User: The target is a lysozyme from Cyanophyceae.

Target sequence: MKINQAGIDLIKSFESLAKKCGEKNGETLVTTYRCPAHILTIGYGTTGSKVKEGMEITESQAEQFLREDLEKFEKAVKRLVKVKLNDNEFSALVSFTYNCGEGNLESSTALKRLNEGNKVGCVEALQWWDKGGGKVLPGLVKRRKAEGDLFLSKASS

Starting binder: MSEAQEELRELAKEILEYLERMIDSASGEEREEIREAIAYLRWMLEHGIFRSRIVFQIIRKFLGR

In silico complex, binder last:
Amino acid sequence: MKINQAGIDLIKSFESLAKKCGEKNGETLVTTYRCPAHILTIGYGTTGSKVKEGMEITESQAEQFLREDLEKFEKAVKRLVKVKLNDNEFSALVSFTYNCGEGNLESSTALKRLNEGNKVGCVEALQWWDKGGGKVLPGLVKRRKAEGDLFLSKASS
Amino acid sequence: MSEAQEELRELAKEILEYLERMIDSASGEEREEIREAIAYLRWMLEHGIFRSRIVFQIIRKFLGR
């Protein structure tokens, strides 16, 4: 399975496209920057050997890099989930795993409930990942809600 | 700036304030790690470049226990 466009759009809504440097054929163009850790970065946060200093890519190319970056999280969801998923359910879990990490998914009550066939209970438990320092953080609440809504969506397969 | 981007900006500000209080009582390696997280959050706010994954990693490391 692969993340669908709804899942990609969800992730993009919570990540900046950077660093804007112009346009090409009406499409936003971005170039490299160094994050505070001095790591060469482009697009929606892509790093590694494919990122060359001063390279310029379109937003569509940055999205393709994001899809490549998501492959390991897609594999993790496929490995950990033991029940059948539709595309929206899969894509919501990939978004969660990309944000929170494979280890957090693996140890979660959400995954346990899902593998018992309890999809409603899975969505409920995903919402609990909304805290920092013992406090509910509104930005995390919004992301978890968006992921839950995608999971429950009956949009096309 | 989109609604999601505004929420990320506010989240980054909130976490930054939390870490700025924590660093006053931190020492050694923990203090250095908090300082780096503060620098990253300040950079995000200065440049308007928000990385939700990095914000969550900071939360889990320093605030999610």

Every structure and outcome here comes from computation, with nothing measured in a lab.

For the first round, does E7D/F50H push the binder's predicted affinity up or down?

Model: Down. The contacts don't show why: D7, in the binder's first helix, keeps the salt bridge to target K142, and H50, in a loop, keeps the backbone hydrogen bonds to target S16. Binder L8 slips off target F14, while W43 and I49 gain some packing. Neither replacement can be singled out, and the starting design remains the template.

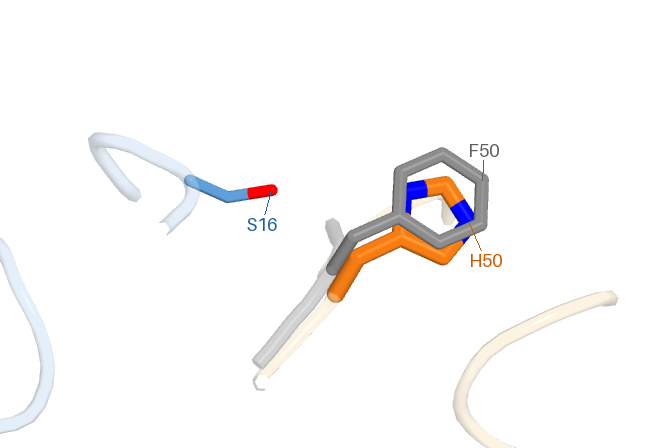
F50H beside target S16, with the old side chain gray, the new one orange and target residues blue. Here and below, any dashes link polar atoms that lie close in one sampled model; some don't hold up in repeat predictions, and the text doesn't count them.

User: What would you expect R53A to do to binding strength, if anything?

Model: Probably weaken it greatly. R53, in the binder's third helix, lies against target Y98 and hydrogen-bonds to its backbone. With alanine, the complex can no longer be placed reliably, which suggests that this spot needs a side chain large enough to reach Y98.

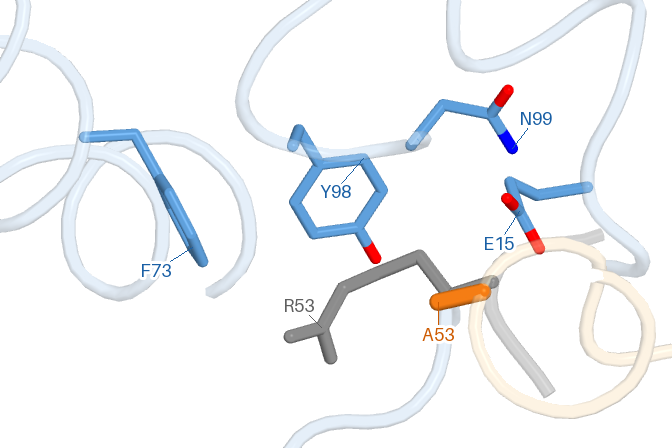
R53A with target E15, F73, Y98 and N99.

User: What is the expected binding outcome of E7D/I49L?

Model: Probably diminished binding. D7 again pairs with target K142, and L49, in the binder's loop, keeps isoleucine's contact with target A18 and adds S16. Nothing there explains the drop. Both rounds containing E7D fare worse, which casts suspicion on it, but it always comes with another replacement.

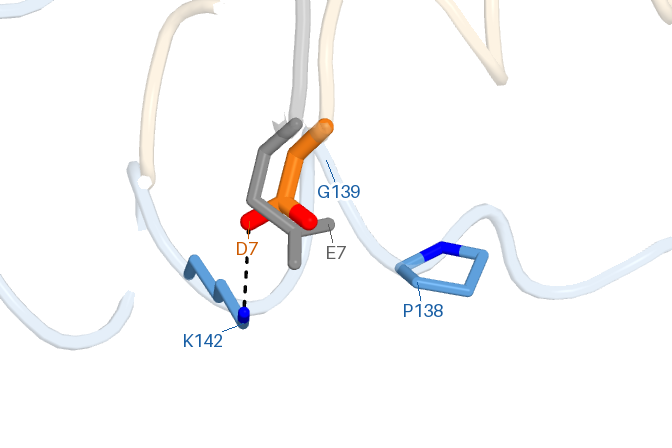
E7D with target P138, G139 and K142.

User: Is the W43A/F56I variant predicted to have higher affinity than the template?

Model: No, far lower, and no trustworthy complex emerges. W43, in the binder's second helix, rests on target Y33 and P36, while F56, in the third, covers target N99, C100 and L140. Removing two aromatic side chains plausibly strips away too much buried surface, though their shares can't be separated.

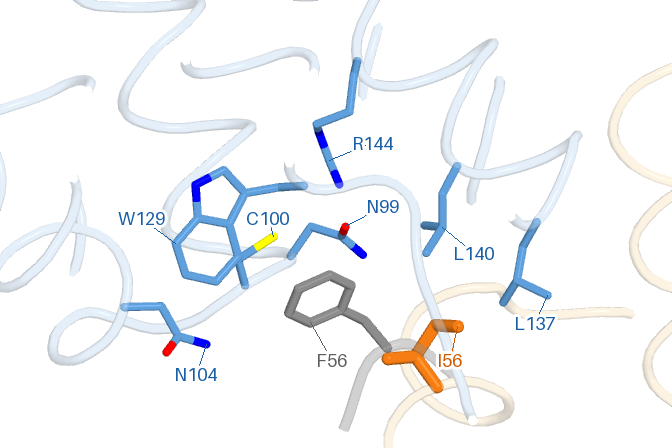
F56I with target residues including N99, C100 and L140.

User: Which way does R60K move the modelled affinity?

Model: Neither way, it seems. R60, in the binder's third helix, hydrogen-bonds to target N104, whereas lysine only grazes N104 and W129. The positive charge stays, and that particular bond appears dispensable. The template keeps arginine.

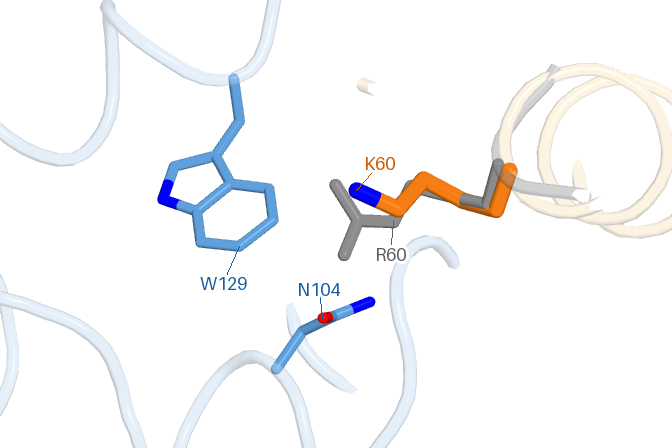
R60K with target N104 and W129.

User: What do you expect from Y40L/G64N for the strength of binding?

Model: Probably a large loss, with the binder's placement left uncertain. Y40, in the binder's second helix, sits against target C35 and P36, and G64, near the C-terminus, just brushes target G133. Leucine lacks a flat ring to lay on the proline, and asparagine restricts the backbone more than glycine does. Either could be responsible.

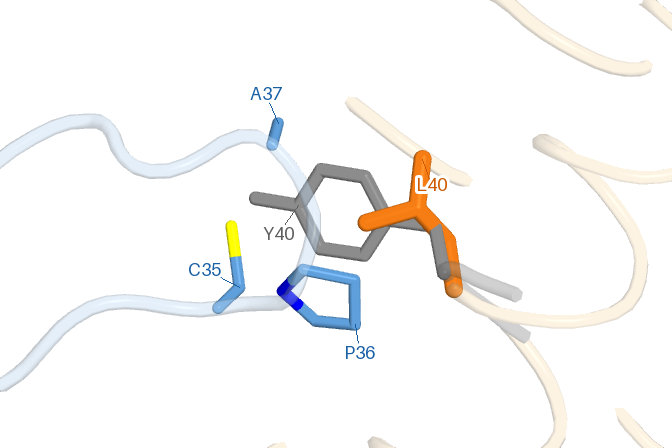
Y40L with target C35, P36 and A37.

User: What binding outcome is predicted for Y18M?

Model: Probably much improved binding. Y18, in the binder's first helix, hardly reaches target G133 and K135, whereas methionine settles against K135. A flexible, nonpolar chain may fit along the lysine's hydrocarbon stem better than a rigid ring does. Elsewhere, binder S52 gains a hydrogen bond to target E15 and R53 loses one. Y18M enters the template.

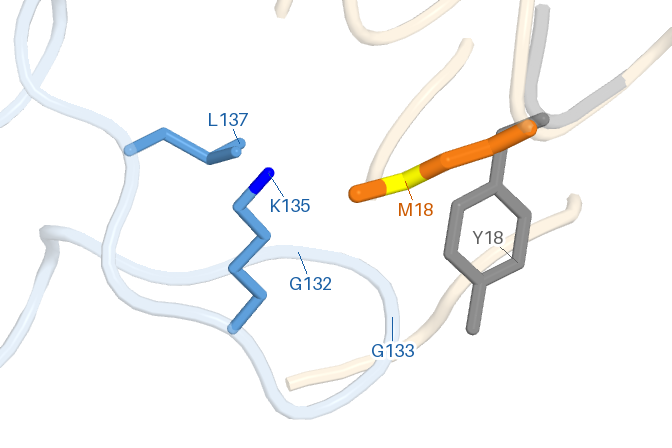
Y18M with target G132, G133, K135 and L137.

User: Does the R51S variant show enhanced affinity in the predictions?

Model: No, sharply diminished. From the binder's loop, R51 hydrogen-bonds to the backbone of target S16 and G43 and to Y33, and lies along Y44 and G45. Serine retains only a faint contact with Y33. It seems too short to replace a side chain whose reach and multiple donors tie several target segments together.

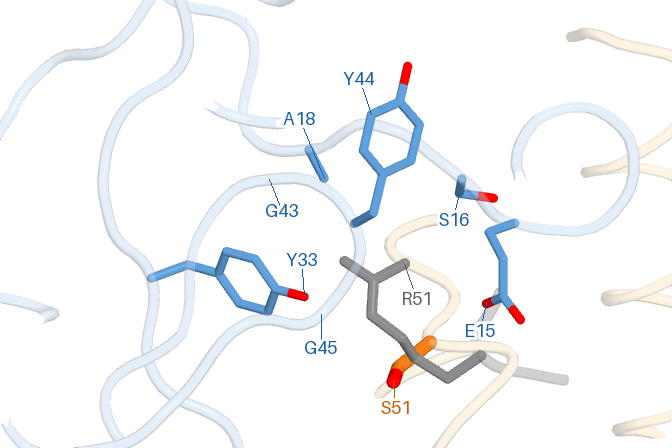
R51S with target residues including S16, Y33, G43, Y44 and G45.

User: Would L8W/I49N raise or lower the computed affinity?

Model: Lower it, by a lot. In the binder's first helix, W8 presses on target F14, which L8 only skims. In the loop, N49 leaves target A18 to contact and hydrogen-bond with Y33. Binder E14 also loses its salt bridge to target K135. Crowding by tryptophan or the loss of nonpolar contact at 49 could outweigh the new contacts, but the cause is unresolved.

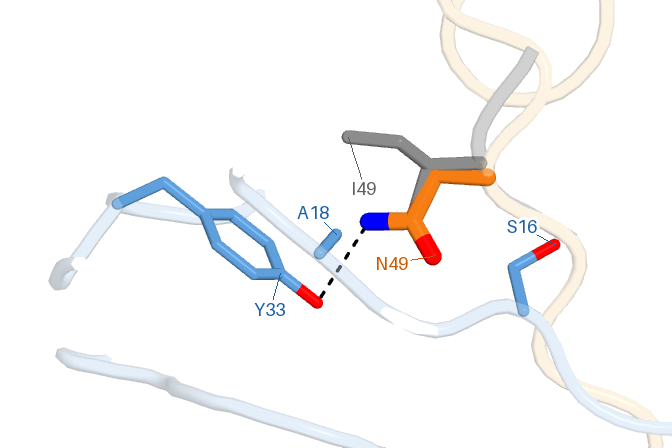
I49N with target S16, A18 and Y33.

User: What, if anything, should L63E do to binding?

Model: Probably weaken it severely. L63, at the end of the binder's third helix, lies on target G132 and makes a backbone hydrogen bond with G133. Glutamate keeps only a glancing contact with G133, and binder E14 and M18 both lose hold of target K135. A charged group may be poorly tolerated against this glycine-rich loop.

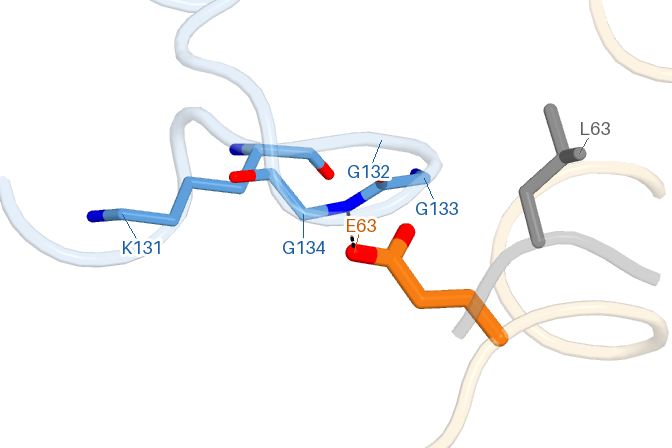
L63E with target K131, G132, G133 and G134.

User: And the expected binding outcome of L63Q?

Model: Probably diminished binding, though less so than with glutamate. Glutamine only grazes target K131 and G133. Binder M18 again leaves target K135, and binder R65 loses its backbone bond to target G134. Together, the two variants suggest that polarity here unsettles the contacts with this loop, and that negative charge adds to the cost.

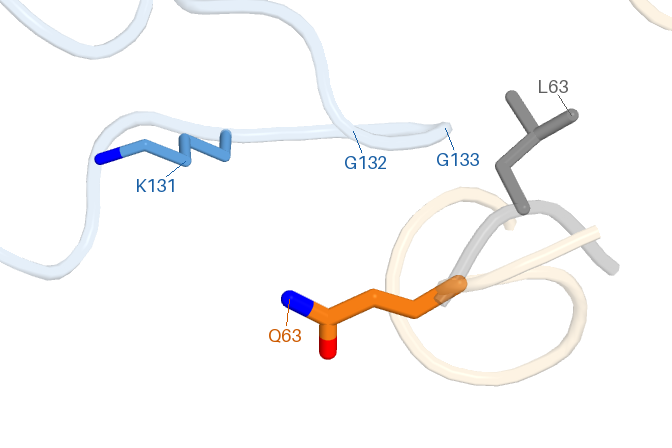
L63Q with target K131, G132 and G133.

User: Is A4I/L63Q expected to bind more tightly than the template?

Model: No, far more weakly. Q63 again gives up leucine's contacts. Early in the binder's first helix, A4 nestles against target S13 and F14, while I4 contacts only F14, and binder Q5 loses a hydrogen bond to the backbone of target E15. The pair fares worse than L63Q alone, so isoleucine likely adds a penalty, perhaps through its branched bulk.

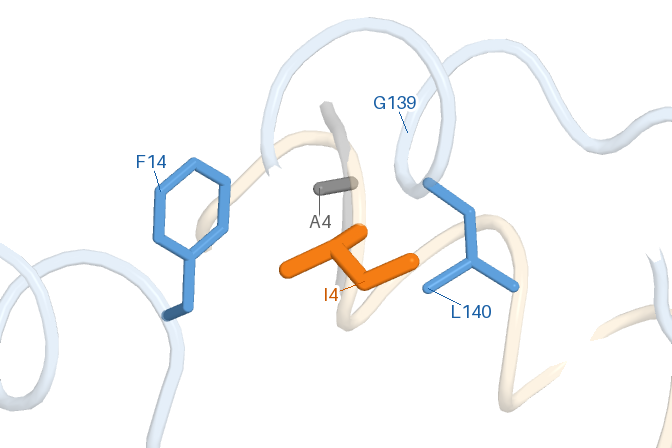
A4I, with the old binder laid onto the new pose, near target F14, G139 and L140.

User: Does S52M send the predicted affinity up or down?

Model: Up. At the start of the binder's third helix, the serine side chain hydrogen-bonds to target E15, N99 and R143. Methionine gives up those bonds but keeps the backbone ones to E15 and N99, and it fits against target F14, L140 and R143. Filling this space appears to be worth more than the hydroxyl's bonds. Binder G64 also gains a backbone bond to target G133, while L63 leaves G132. S52M joins the template.

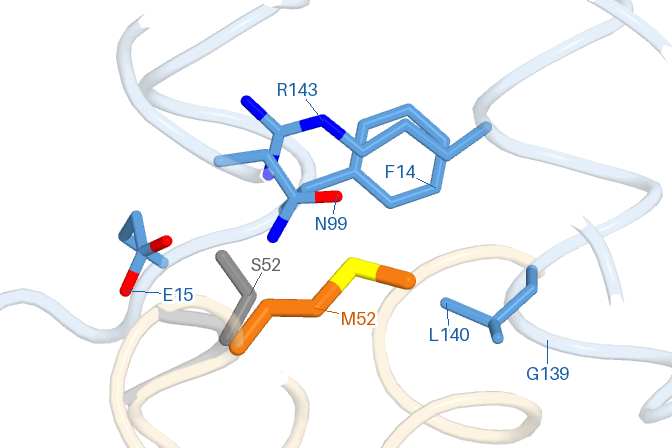
S52M with target residues including F14, L140 and R143.

User: What effect on binding strength would you expect from F50Y?

Model: Probably none. This binder loop residue holds target S16 through its backbone, and tyrosine does the same. The added hydroxyl finds no partner on the target, so the template keeps F50.

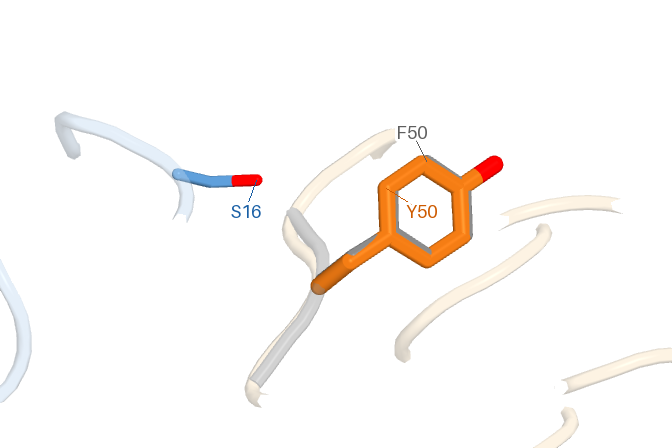
F50Y beside target S16.

User: What do the predictions say about binding with L11E/M52Q?

Model: It probably improves. L11, in the binder's first helix, contacts target L137. E11 keeps that contact, extends to P138 and G139, and hydrogen-bonds to the backbone of G139 and L140. These residues begin a target helix, where free backbone NH groups typically suit a carboxylate.

Binder Q52 fills the space that methionine does, while adding hydrogen bonds to target R143 and the backbones of F14 and G139. Binder E7 regains its salt bridge to target K142, though L63 loses its backbone bond to G133. Both replacements go into the template, and the credit can't be divided.

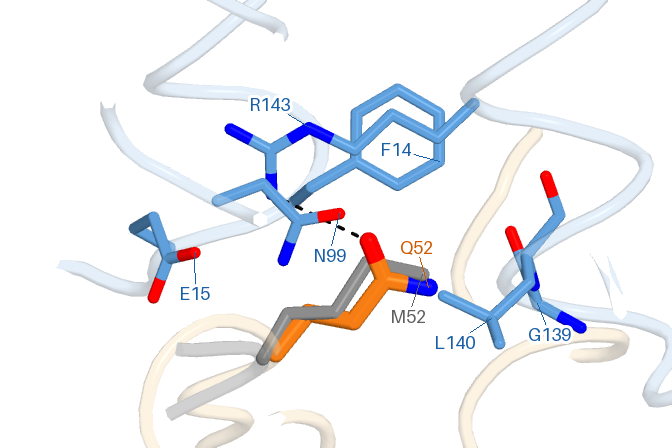
M52Q with target residues including F14, G139, L140 and R143.

User: Does the E14M/R65Q variant have better modelled affinity than the template?

Model: Yes, enhanced. In the binder's first helix, position 14 trades a salt bridge with target K135 for methionine's contacts with K135, L137 and P138. At the binder's C-terminus, Q65 keeps the backbone bond to target G134 and also rests on W129. Extra packing at either site could account for the gain, and both are carried forward.

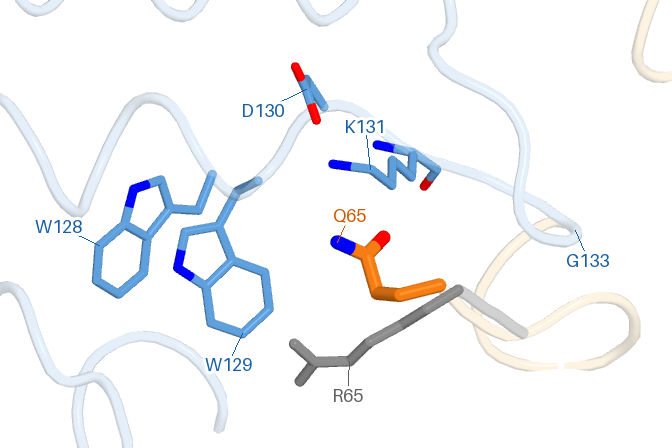
R65Q with target residues including W129, K131 and G133.

User: Is E3Y/E36M predicted to shift affinity up or down?

Model: Neither direction, it seems. Near the binder's N-terminus, E3 scarcely meets target K142, while Y3 lies against S13, F14 and K142 and makes a backbone hydrogen bond to K142. In the second helix, M36 adds target P36 to glutamate's contact with A37. These additions may be too peripheral to matter, and neither is kept.

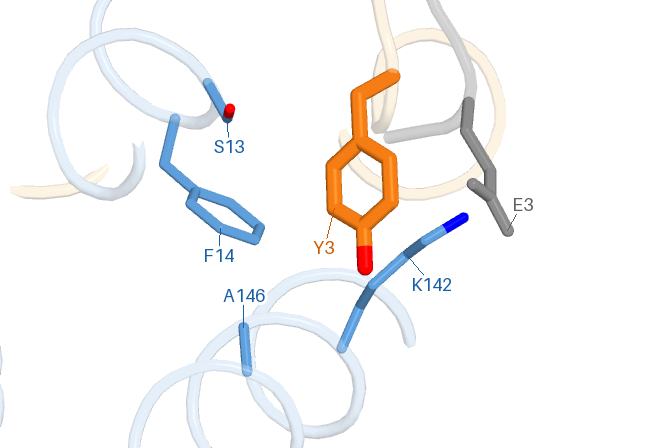
E3Y with target S13, F14, K142 and A146.

User: How would you expect R53Y to affect binding, if at all?

Model: Probably not at all. Tyrosine loses arginine's hydrogen bond to the backbone of target Y98, but still lies against that residue and keeps its own backbone bond to target E15. Set beside R53A, this suggests that bulk against Y98 matters more than charge. The template keeps R53.

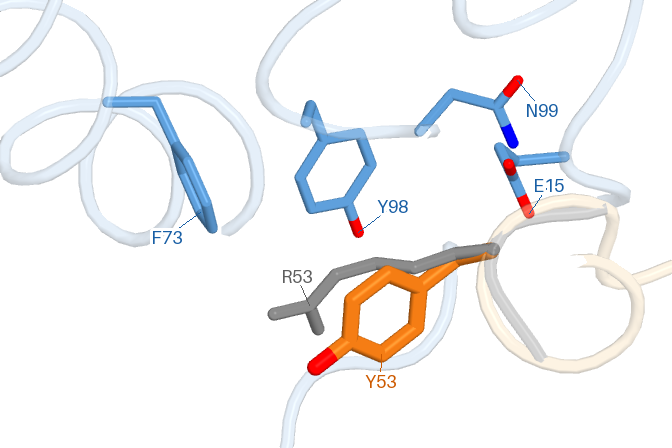
R53Y with target E15, F73, Y98 and N99.

User: What is the expected outcome of E7F for binding?

Model: Probably unchanged binding. Phenylalanine contacts target P138 and K142, as glutamate does, but can't form the salt bridge. That charge pair seems inessential here, or else the ring's packing makes up for it. E7 stays.

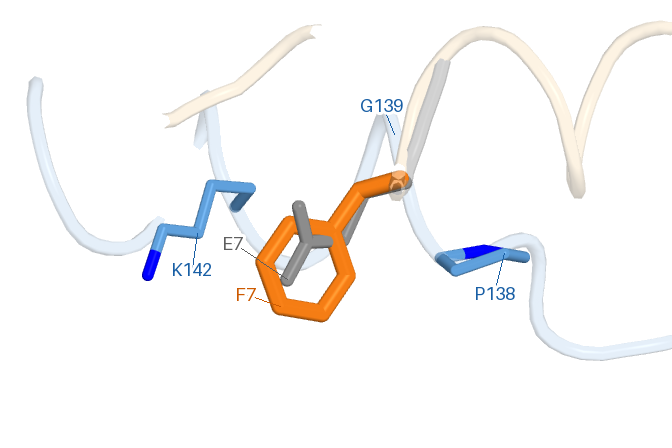
E7F with target P138, G139 and K142.

User: Which design comes out best overall?

Model: The one carrying L11E/E14M/Y18M/S52Q/R65Q. It is predicted to bind far better than the starting design, and its interface is modelled with confidence.

Final binder: MSEAQEELREEAKMILEMLERMIDSASGEEREEIREAIAYLRWMLEHGIFRQRIVFQIIRKFLGQ

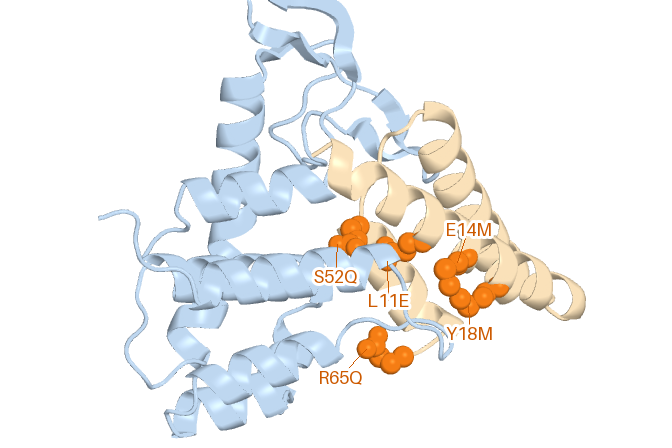
The whole final complex, with the target pale blue, the binder pale orange and the side chains that differ from the start as orange spheres.

User: What does this target want from a binder?

Model: The predictions favor a core built on binder positions 51 to 53. Position 51 wants arginine's reach and hydrogen bonds toward target S16, Y33 and G43. Position 52 wants a long side chain, methionine or glutamine, against target F14, L140 and R143. Position 53 wants bulk against target Y98, and either arginine or tyrosine serves.

Along the binder's first helix, they favor methionine at 18 against target K135. Glutamate at 11, bonding to the backbone of target G139 and L140, and methionine at 14, covering L137 and P138, are also supported, though each only as part of a pair, as is glutamine at 65. The binder's aromatic Y40, W43 and F56 look worth keeping, again on evidence from paired replacements.

They disfavor very short side chains at binder 51 and 53, polar or acidic ones in place of L63, and probably branched bulk at 4. The pairs E7D/F50H, E7D/I49L, L8W/I49N and Y40L/G64N are also best avoided. Lysine at 60, tyrosine at 50 and phenylalanine at 7 are tolerated, while extra contacts at 3 and 36 bring no predicted gain.